# Editing a nanobody against an RNA 2',3'-cyclic phosphodiesterase

The target is an RNA 2',3'-cyclic phosphodiesterase from Thermicanus. Its binding site spans strands and loops, mixing arginines with exposed phenylalanines.

Target sequence: MQDKKARVFIAIPFPGDQRPLISSWMEKAKKKIPFKRWVHQDDLHITLQFLGDTPAELLPSVRKKLHLLVQENPPFSLLLTGLGFFGKKEAPRVLWGAVDGVDGAFKQLLTLRQKVVQLMGEIGFQPEERPYRPHLTLARHYMEGEAPFPPLHELERGKRGIPPFPASKEVPLPFLVNEIVLYKTHFGQTPMYEVLDRFPLRGPASPHQYFNAKPS

Starting nanobody: QVQLQESGGGLVQAGGSLRLSCAASGSISSDNIMGWYRQAPGKEREFVAGINTDGDTDYADSVKGRFTISRDNAKNTVYLQMNSLKPEDTAVYYCAVLVLVVDKDGNTPYDEDLYWGQGTQVTVSS

Modelled complex:
């Protein structure tokens, strides 16, 4: 089998030690909430950029740019703050975990994404023209032949025999962003995404963190 | 919202041929992969063949040299020509498309999604 192209994307993996918490909730929710597909815990991620079908000979250049990027970008923490959806209210196409941050962390995420897009542009990848909307996908394709999708707050607060989602705006779930990953998509596999390489964030602490040390 | 309509399944004797078709409709990004999976009784669903919009193909080892995937981008239709069929090819064949999700306002959430057809039965008698 000759694989001249790989379908790849660059993302922040959801931390492995916290995946069981989200997966436990999803396993209980899937019994009551009829989405066609629920994300495997090892596929949990926040996309930074889809590269698409990429010639294998270009992957060393992608890796080189990402290696340089992470030397200048430190780890940071984000928050899960609840649930959201894309698509129809009564039958969403996507259910996701809402991503936010405190003390400039969300802007740091947006800046990291912008730097990825810039570096990929230098080797010929065109950026998405649409706005970036970071999120943690949990499930896809609510089945319209079923009862209408319940109000979102009922899922968050743990009604209908489902435990509360592990995060809310009132009690957010922090998680560490300490690496970015180059993933390859495998059509028809579960988990769907193969890690081609990991790029730990190793940049120095930002001057904001040093000069504006938080009391926490 | 992608809908997939398969056709072309049926009963055929070993050594025979069948051609499957699948038309995709709805919101399909221009950067997609179409393909086929199959599920025999008591077995897990397995990859058969895939094709991207540039015409690059991939095949499971069990079908290489016997099956040919092709597509018509203008019609968003994928075809699977199955030659030299064996009883082991008996399965429900599912059309699938992997697309980049696009919301109603044209905003892309930077996420991929896999849509499945309802399947078409292929039975190869010995």
């Amino acid at each position: 089998m000759q694989d001249k192209k790989a379908r790849v994307f660059i993302a922040i993996p959801f931390p492995g030690d916290q995946r069981p918490l989200i997966s436990s909730w999803m396993e209980k929710a899937k019994k009551k909430i009829p989405f066609k597909r629920w994300v495997h815990q090892d596929d949990l991620h926040i996309t930074l950029q889809f590269l698409g079908d990429t010639p294998a000979e270009l992957l060393p250049s992608v890796r080189k740019k990402l290696h340089l990027l992470v030397q200048e970008n430190p780890p940071f923490s984000l928050l899960l703050t609840g649930l959201g959806f894309f698509g129809k209210k009564e039958a969403p196409r996507v259910l996701w975990g809402a991503v936010d941050g405190v003390d400039g962390a969300f802007k740091q995420l947006l800046t990291l994404r912008q730097k990825v897009v810039q570096l990929m542009g230098e080797i010929g990848f065109q950026p998405e023209e649409r706005p970036y909307r970071p999120h943690l996908t949990l499930a896809r394709h609510y089945m319209e032949g079923e009862a209408p999708f319940p109000p979102l707050h009922e899922l968050e607060r743990g009604k209908r025999g489902i435990p509360p989602f592990p995060a809310s705006k009132e009690v957010p779930l922090p998680f560490l962003v300490n690496e970015i990953v180059l993933y390859k998509t495998h059509f028809g596999q579960t988990p769907m995404y193969e890690v081609l390489d990991r790029f730990p964030l190793r940049g120095p602490a930002s001057p904001h963190q040093y000069f504006n040390a938080k009391p926490s | 919202q992608v809908q997939l309509q398969e056709s072309g399944g049926g009963l055929v004797q070993a050594g025979g041929s069948l051609r499957l078709s699948c038309a995709a409709s709805g919101s399909i990004s221009s950067d997609n992969i179409m393909g086929w999976y199959r599920q025999a009784p008591g077995k897990e669903r397995e990859f058969v063949a895939g094709i991207n919009t540039d015409g690059d193909t991939d095949y499971a080892d069990s079908v290489k040299g016997r099956f040919t995937i092709s597509r018509d981008n203008a019609k968003n239709t994928v075809y699977l020509q199955m030659n030299s069929l064996k009883p082991e090819d008996t399965a429900v064949y599912y059309c699938a498309v992997l697309v980049l999700v696009v919301d109603k306002d044209g905003n892309t959430p930077y996420d991929e999604d896999l849509y499945w057809g309802q399947g078409t039965q292929v039975t190869v008698s010995s």

All structures and binding effects here are computed, not measured. Numbering runs sequentially along each chain, without an antibody scheme. The binder's CDR1 includes positions 31–35, and its long CDR3 includes 96–115. Each mutant is compared with the parent sequence, the best design so far.

## V to R at position 102

Q: Binder V102 only grazes target R93 and R130. What does arginine do here?

A: Predicted binding is improved, and this mutant becomes the parent sequence. R102 merely brushes target R130, a like charge, so its own contacts do not explain the gain. Elsewhere, binder N107 gains a hydrogen bond to target R133, while binder Y37 and T108 lose theirs to target G188 and R130.

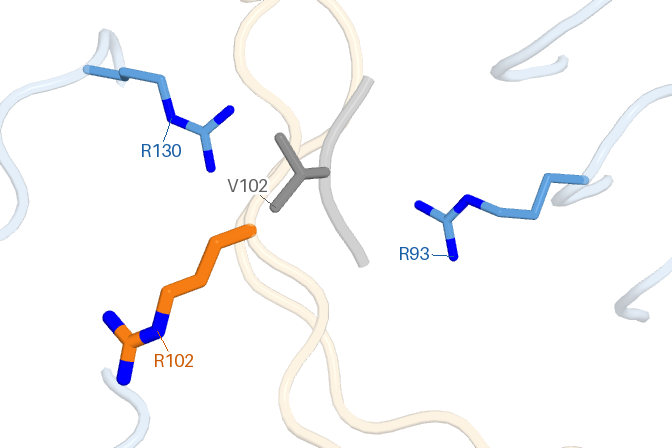
V to R at position 102, with the old side chain gray, the new one orange, and target R93 and R130 blue. These views use one predicted model apiece and draw its polar contacts as dashes; the text goes by what most predictions agree on, which may be fewer bonds.

## I to V at position 33

Q: Binder I33 rests against target F187. Does one carbon fewer matter?

A: Predicted binding is essentially unchanged, so the parent sequence stays. V33 packs against target R7 and F187, suggesting that the smaller branched side chain still fills the space.

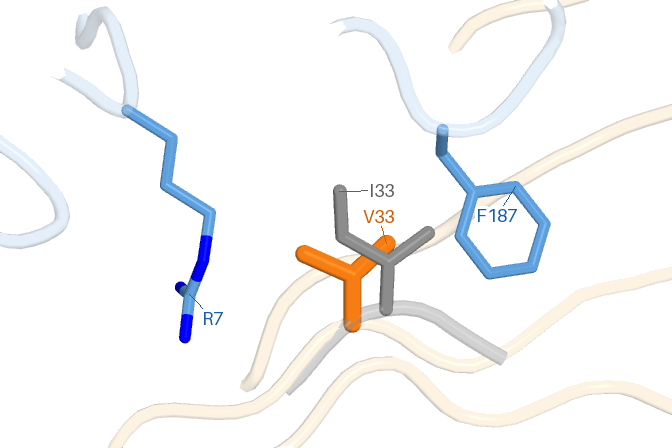
I to V at position 33, with target R7 and F187.

## P to R at position 109

Q: Binder P109 lies against target F86 and H135. How does arginine fare?

A: The mutant is far less likely to bind, by the model, and is discarded. No reliable complex emerges. Proline's ring may brace the loop, and a positive charge probably suits this arginine-rich site poorly.

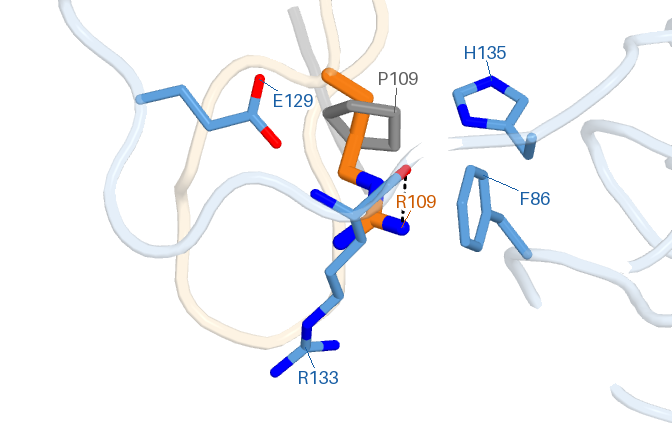
P to R at position 109, with target F86, R133 and H135.

## L to R at position 98, L to M at position 100

Q: Binder L98 contacts target F187 and M192, and binder L100 contacts target F50. What follows from arginine and methionine, respectively?

A: Predicted affinity decreases sharply, and neither edit is kept. The model cannot place the binder with confidence. A charge in a hydrophobic patch is a plausible cause, but the edits are not tested separately.

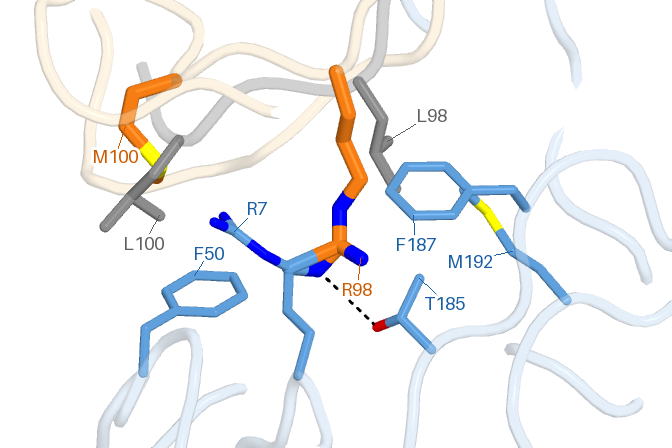
L to R at position 98 and L to M at position 100, with target F50, F187 and M192.

## P to L at position 109

Q: Can leucine take over from binder P109 against target F86 and H135?

A: The modelled interaction gets weaker, so proline stays. L109 still meets target F86, and its backbone hydrogen-bonds to H135. However, neighbouring contacts rearrange: binder N107 loses its hydrogen bond to target R133, and binder D113 its salt bridge to target R140. Proline seems to supply loop shape as well as a nonpolar surface.

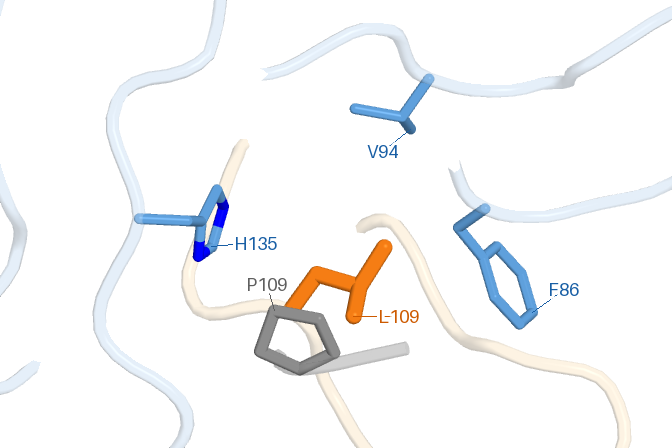
P to L at position 109, with target F86, V94 and H135.

## G to S at position 35, R to Y at position 102

Q: Binder G35 lightly touches target F187, as binder R102 does target R130. What happens with serine at 35 and tyrosine at 102?

A: Predicted binding is greatly reduced, and both edits are dropped. There is no dependable pose to inspect. Each edit could crowd its surroundings, but we cannot tell which is responsible.

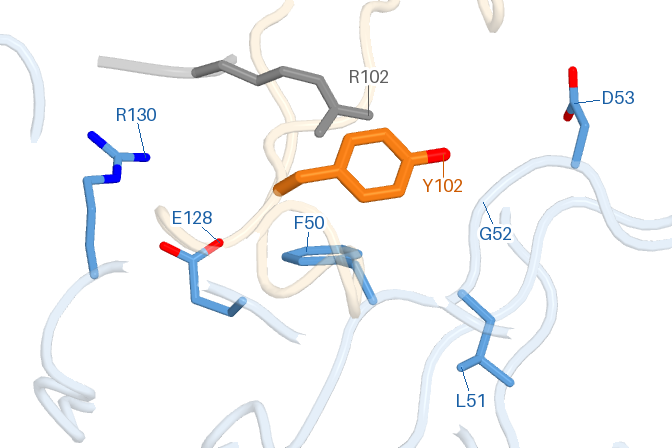
R to Y at position 102, laid onto the earlier design's pose, with target F50, E128 and R130.

## G to S at position 106

Q: Binder G106 skims target R130 and R133. What does a small polar side chain change?

A: This mutant is more likely to bind, by the model, and becomes the parent sequence. S106 makes no steady contact with the target here, but neighbouring N107 gains a backbone hydrogen bond to target R133. Serine is less flexible than glycine and may help by settling the loop.

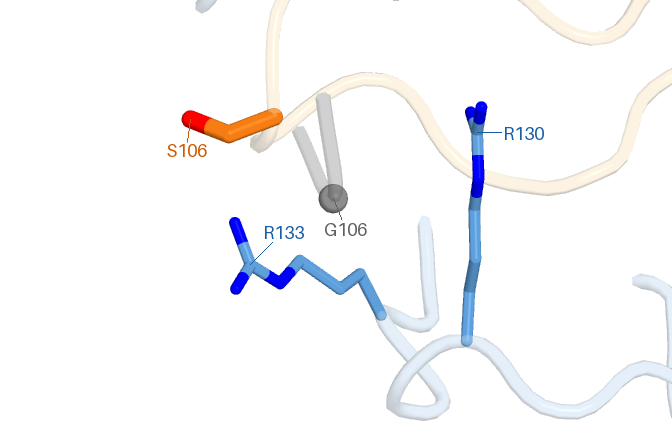
G to S at position 106, with target R130 and R133.

## P to M at position 109, D to Q at position 111

Q: Binder P109 sits on target F86, while binder D111 forms salt bridges with target R93 and R140. How do methionine and glutamine compare?

A: The pair is far inferior by the score and is set aside. M109 only grazes target E128, and Q111 only grazes target R140 and M192. Neutral glutamine cannot form salt bridges, and the proline is gone too, so either loss could account for the drop.

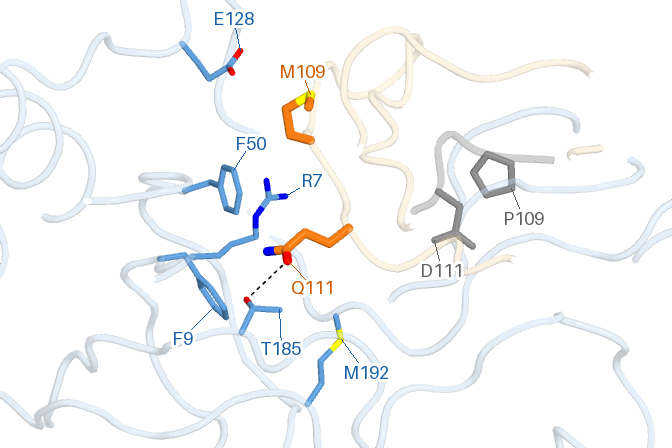
D to Q at position 111 and P to M at position 109, with the old binder laid onto the new pose beside target F50, E128 and M192.

## A to I at position 96, P to I at position 109

Q: Binder A96 contacts target F187, and binder P109 contacts target F86. What if both become isoleucine?

A: The modelled interaction gets much weaker, and the parent sequence stands. No trustworthy pose is found. This fits the other replacements of P109, although extra bulk at 96 may also contribute.

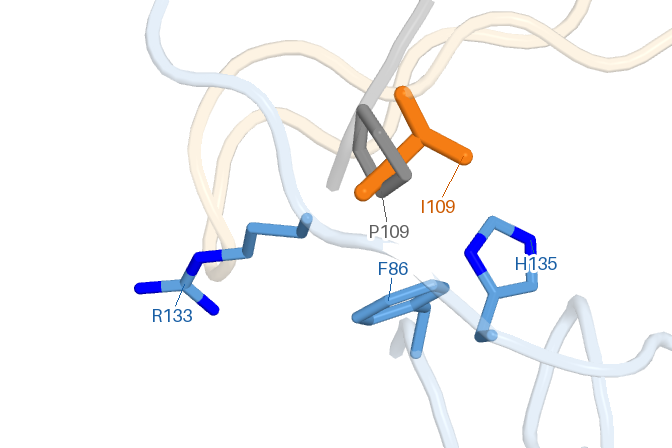
P to I at position 109, with target F86, R133 and H135.

## N to D at position 107, D to L at position 113

Q: Binder N107 hydrogen-bonds to target R133. Binder D113 forms salt bridges with target R37, R93 and R140, and a hydrogen bond with H141. What do aspartate at 107 and leucine at 113 bring?

A: Predicted affinity decreases steeply, so neither edit goes forward. The binder shifts, leaving D107 against target F86 and L113 scarcely reaching target V94. Removing an acid from a cluster of arginines is the likelier cause, though it is not isolated.

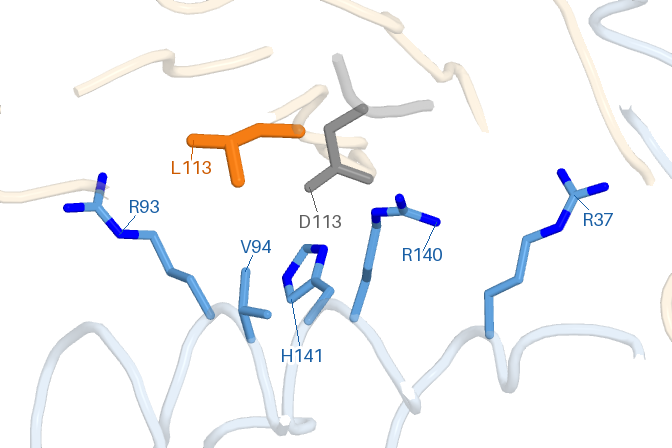
D to L at position 113, with target R37, R93, V94, R140 and H141.

## I to A at position 33

Q: Binder I33 packs against target R7 and F187. How does alanine do?

A: Predicted binding is strongly reduced, and the edit is rejected. The model finds no convincing arrangement. Since valine is tolerated, a lone methyl group probably leaves too much space unfilled.

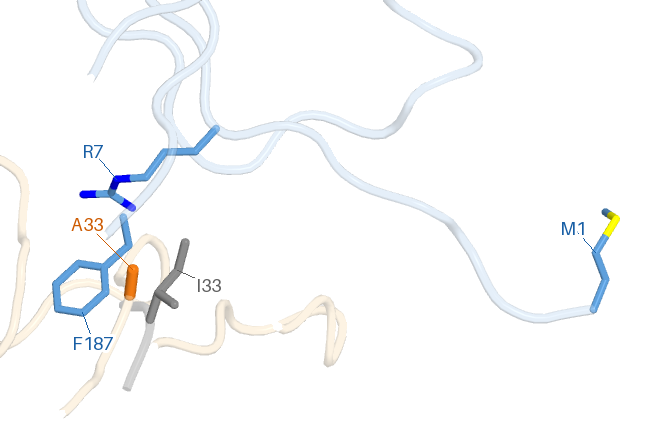
I to A at position 33, with target M1, R7 and F187.

## E to N at position 112

Q: Binder E112 packs against target R7 and F50, forms a salt bridge with R7, and hydrogen-bonds to T185 and, through its backbone, R140. What does asparagine change?

A: The mutant is less likely to bind, by the model, so glutamate remains. N112 keeps the contacts with target F50 and T185 but loses those with R7 and R140. Glutamate's charge and reach both appear useful.

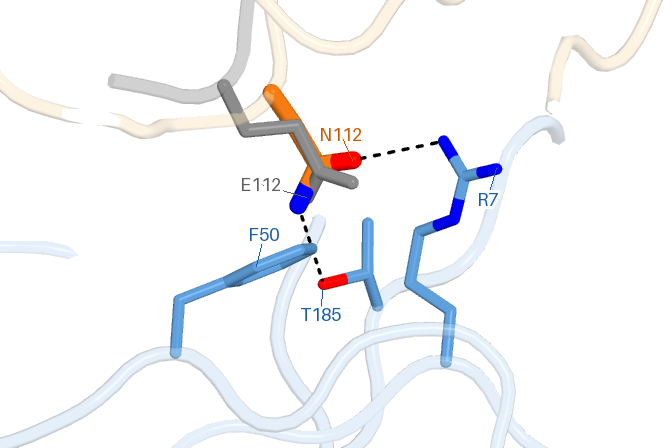
E to N at position 112, with target R7, F50 and T185.

## I to V at position 33, T to G at position 108

Q: Binder I33 meets target R7 and F187, and the backbone of binder T108 hydrogen-bonds to target R130. What comes of valine at 33 with glycine at 108?

A: Predicted affinity increases, and both edits enter the parent sequence. V33 keeps the same partners, while G108 only brushes target F86 and R133. Binder D103 now packs on target F86 and G87, and binder T57 gains a backbone hydrogen bond to target K4, though hydrogen bonds to target R130 and T185 are lost. Valine alone was neutral in an earlier parent sequence, hinting that glycine lets the loop reseat, but glycine is not tested alone.

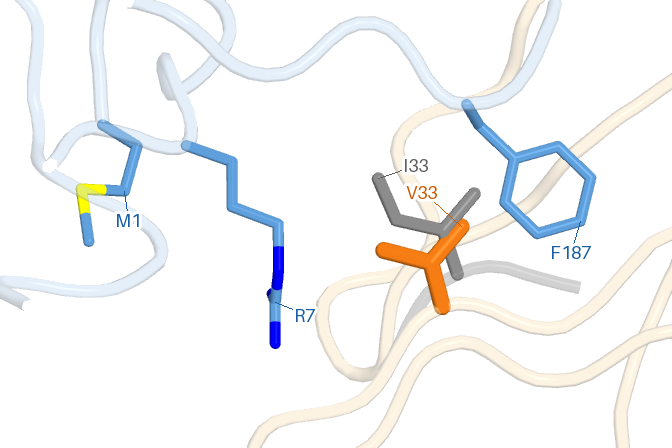
I to V at position 33, with target M1, R7 and F187.

## D to P at position 103, E to W at position 112

Q: Binder D103 lies against target F86 and G87 and forms a salt bridge with R93, while binder E112 pairs with target R7. What about proline at 103 and tryptophan at 112?

A: By the score this mutant is far inferior, and it is dropped. No credible complex forms in the model. Two acids disappear at once, and proline's rigidity or tryptophan's bulk may add to the cost.

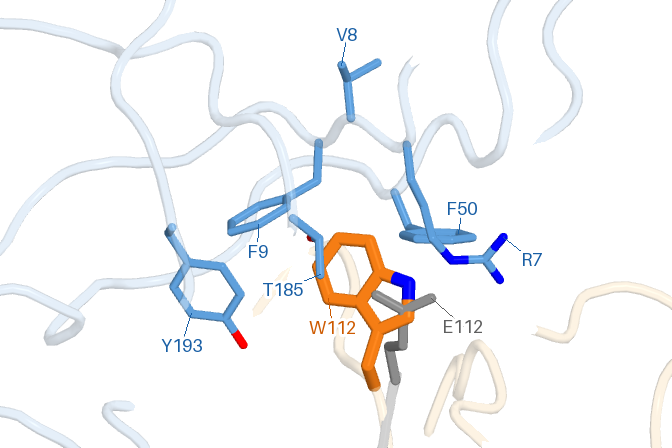
E to W at position 112, laid onto the earlier design's pose, with target R7, F50 and T185.

## What this target wants from a binder

The best design carries I to V at position 33, V to R at position 102, G to S at position 106 and T to G at position 108. Its modelled interface is confident, and its predicted binding is far better than the start's.

Best design: QVQLQESGGGLVQAGGSLRLSCAASGSISSDNVMGWYRQAPGKEREFVAGINTDGDTDYADSVKGRFTISRDNAKNTVYLQMNSLKPEDTAVYYCAVLVLVRDKDSNGPYDEDLYWGQGTQVTVSS

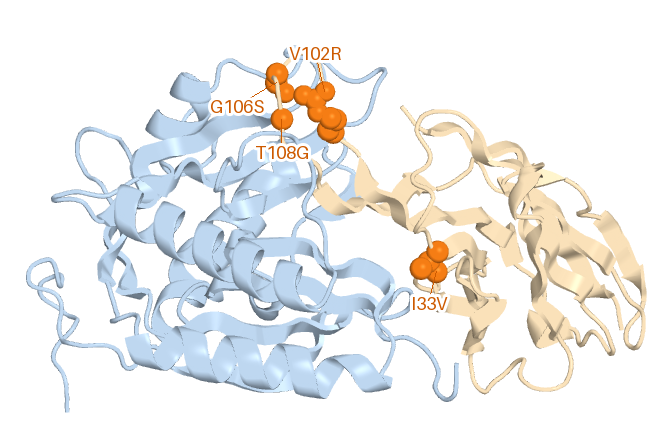
The whole final complex, with the target pale blue, the binder pale orange, and side chains that differ from the start as orange spheres.

The predictions favor acids facing the target's arginines: binder D31 and E112 at R7, D103 at R93, D111 at R93 and R140, and D113 at R37, R93 and R140. Only E112 is tested alone.

They also favor nonpolar cover for the target's phenylalanines. Binder V33, Y37, F47, A96, L98 and L114 surround target F187, binder L100 meets target F50, and binder P109 meets target F86. Position 33 accepts isoleucine or valine, while every mutant lacking P109 fares worse.

The modelled gains come with edits at the lightly engaged CDR3 positions 102, 106 and 108, perhaps through loop shape. The predictions argue against removing the interface acids, replacing P109 or shrinking position 33 to alanine, and, less certainly, against putting a charge beside target F187.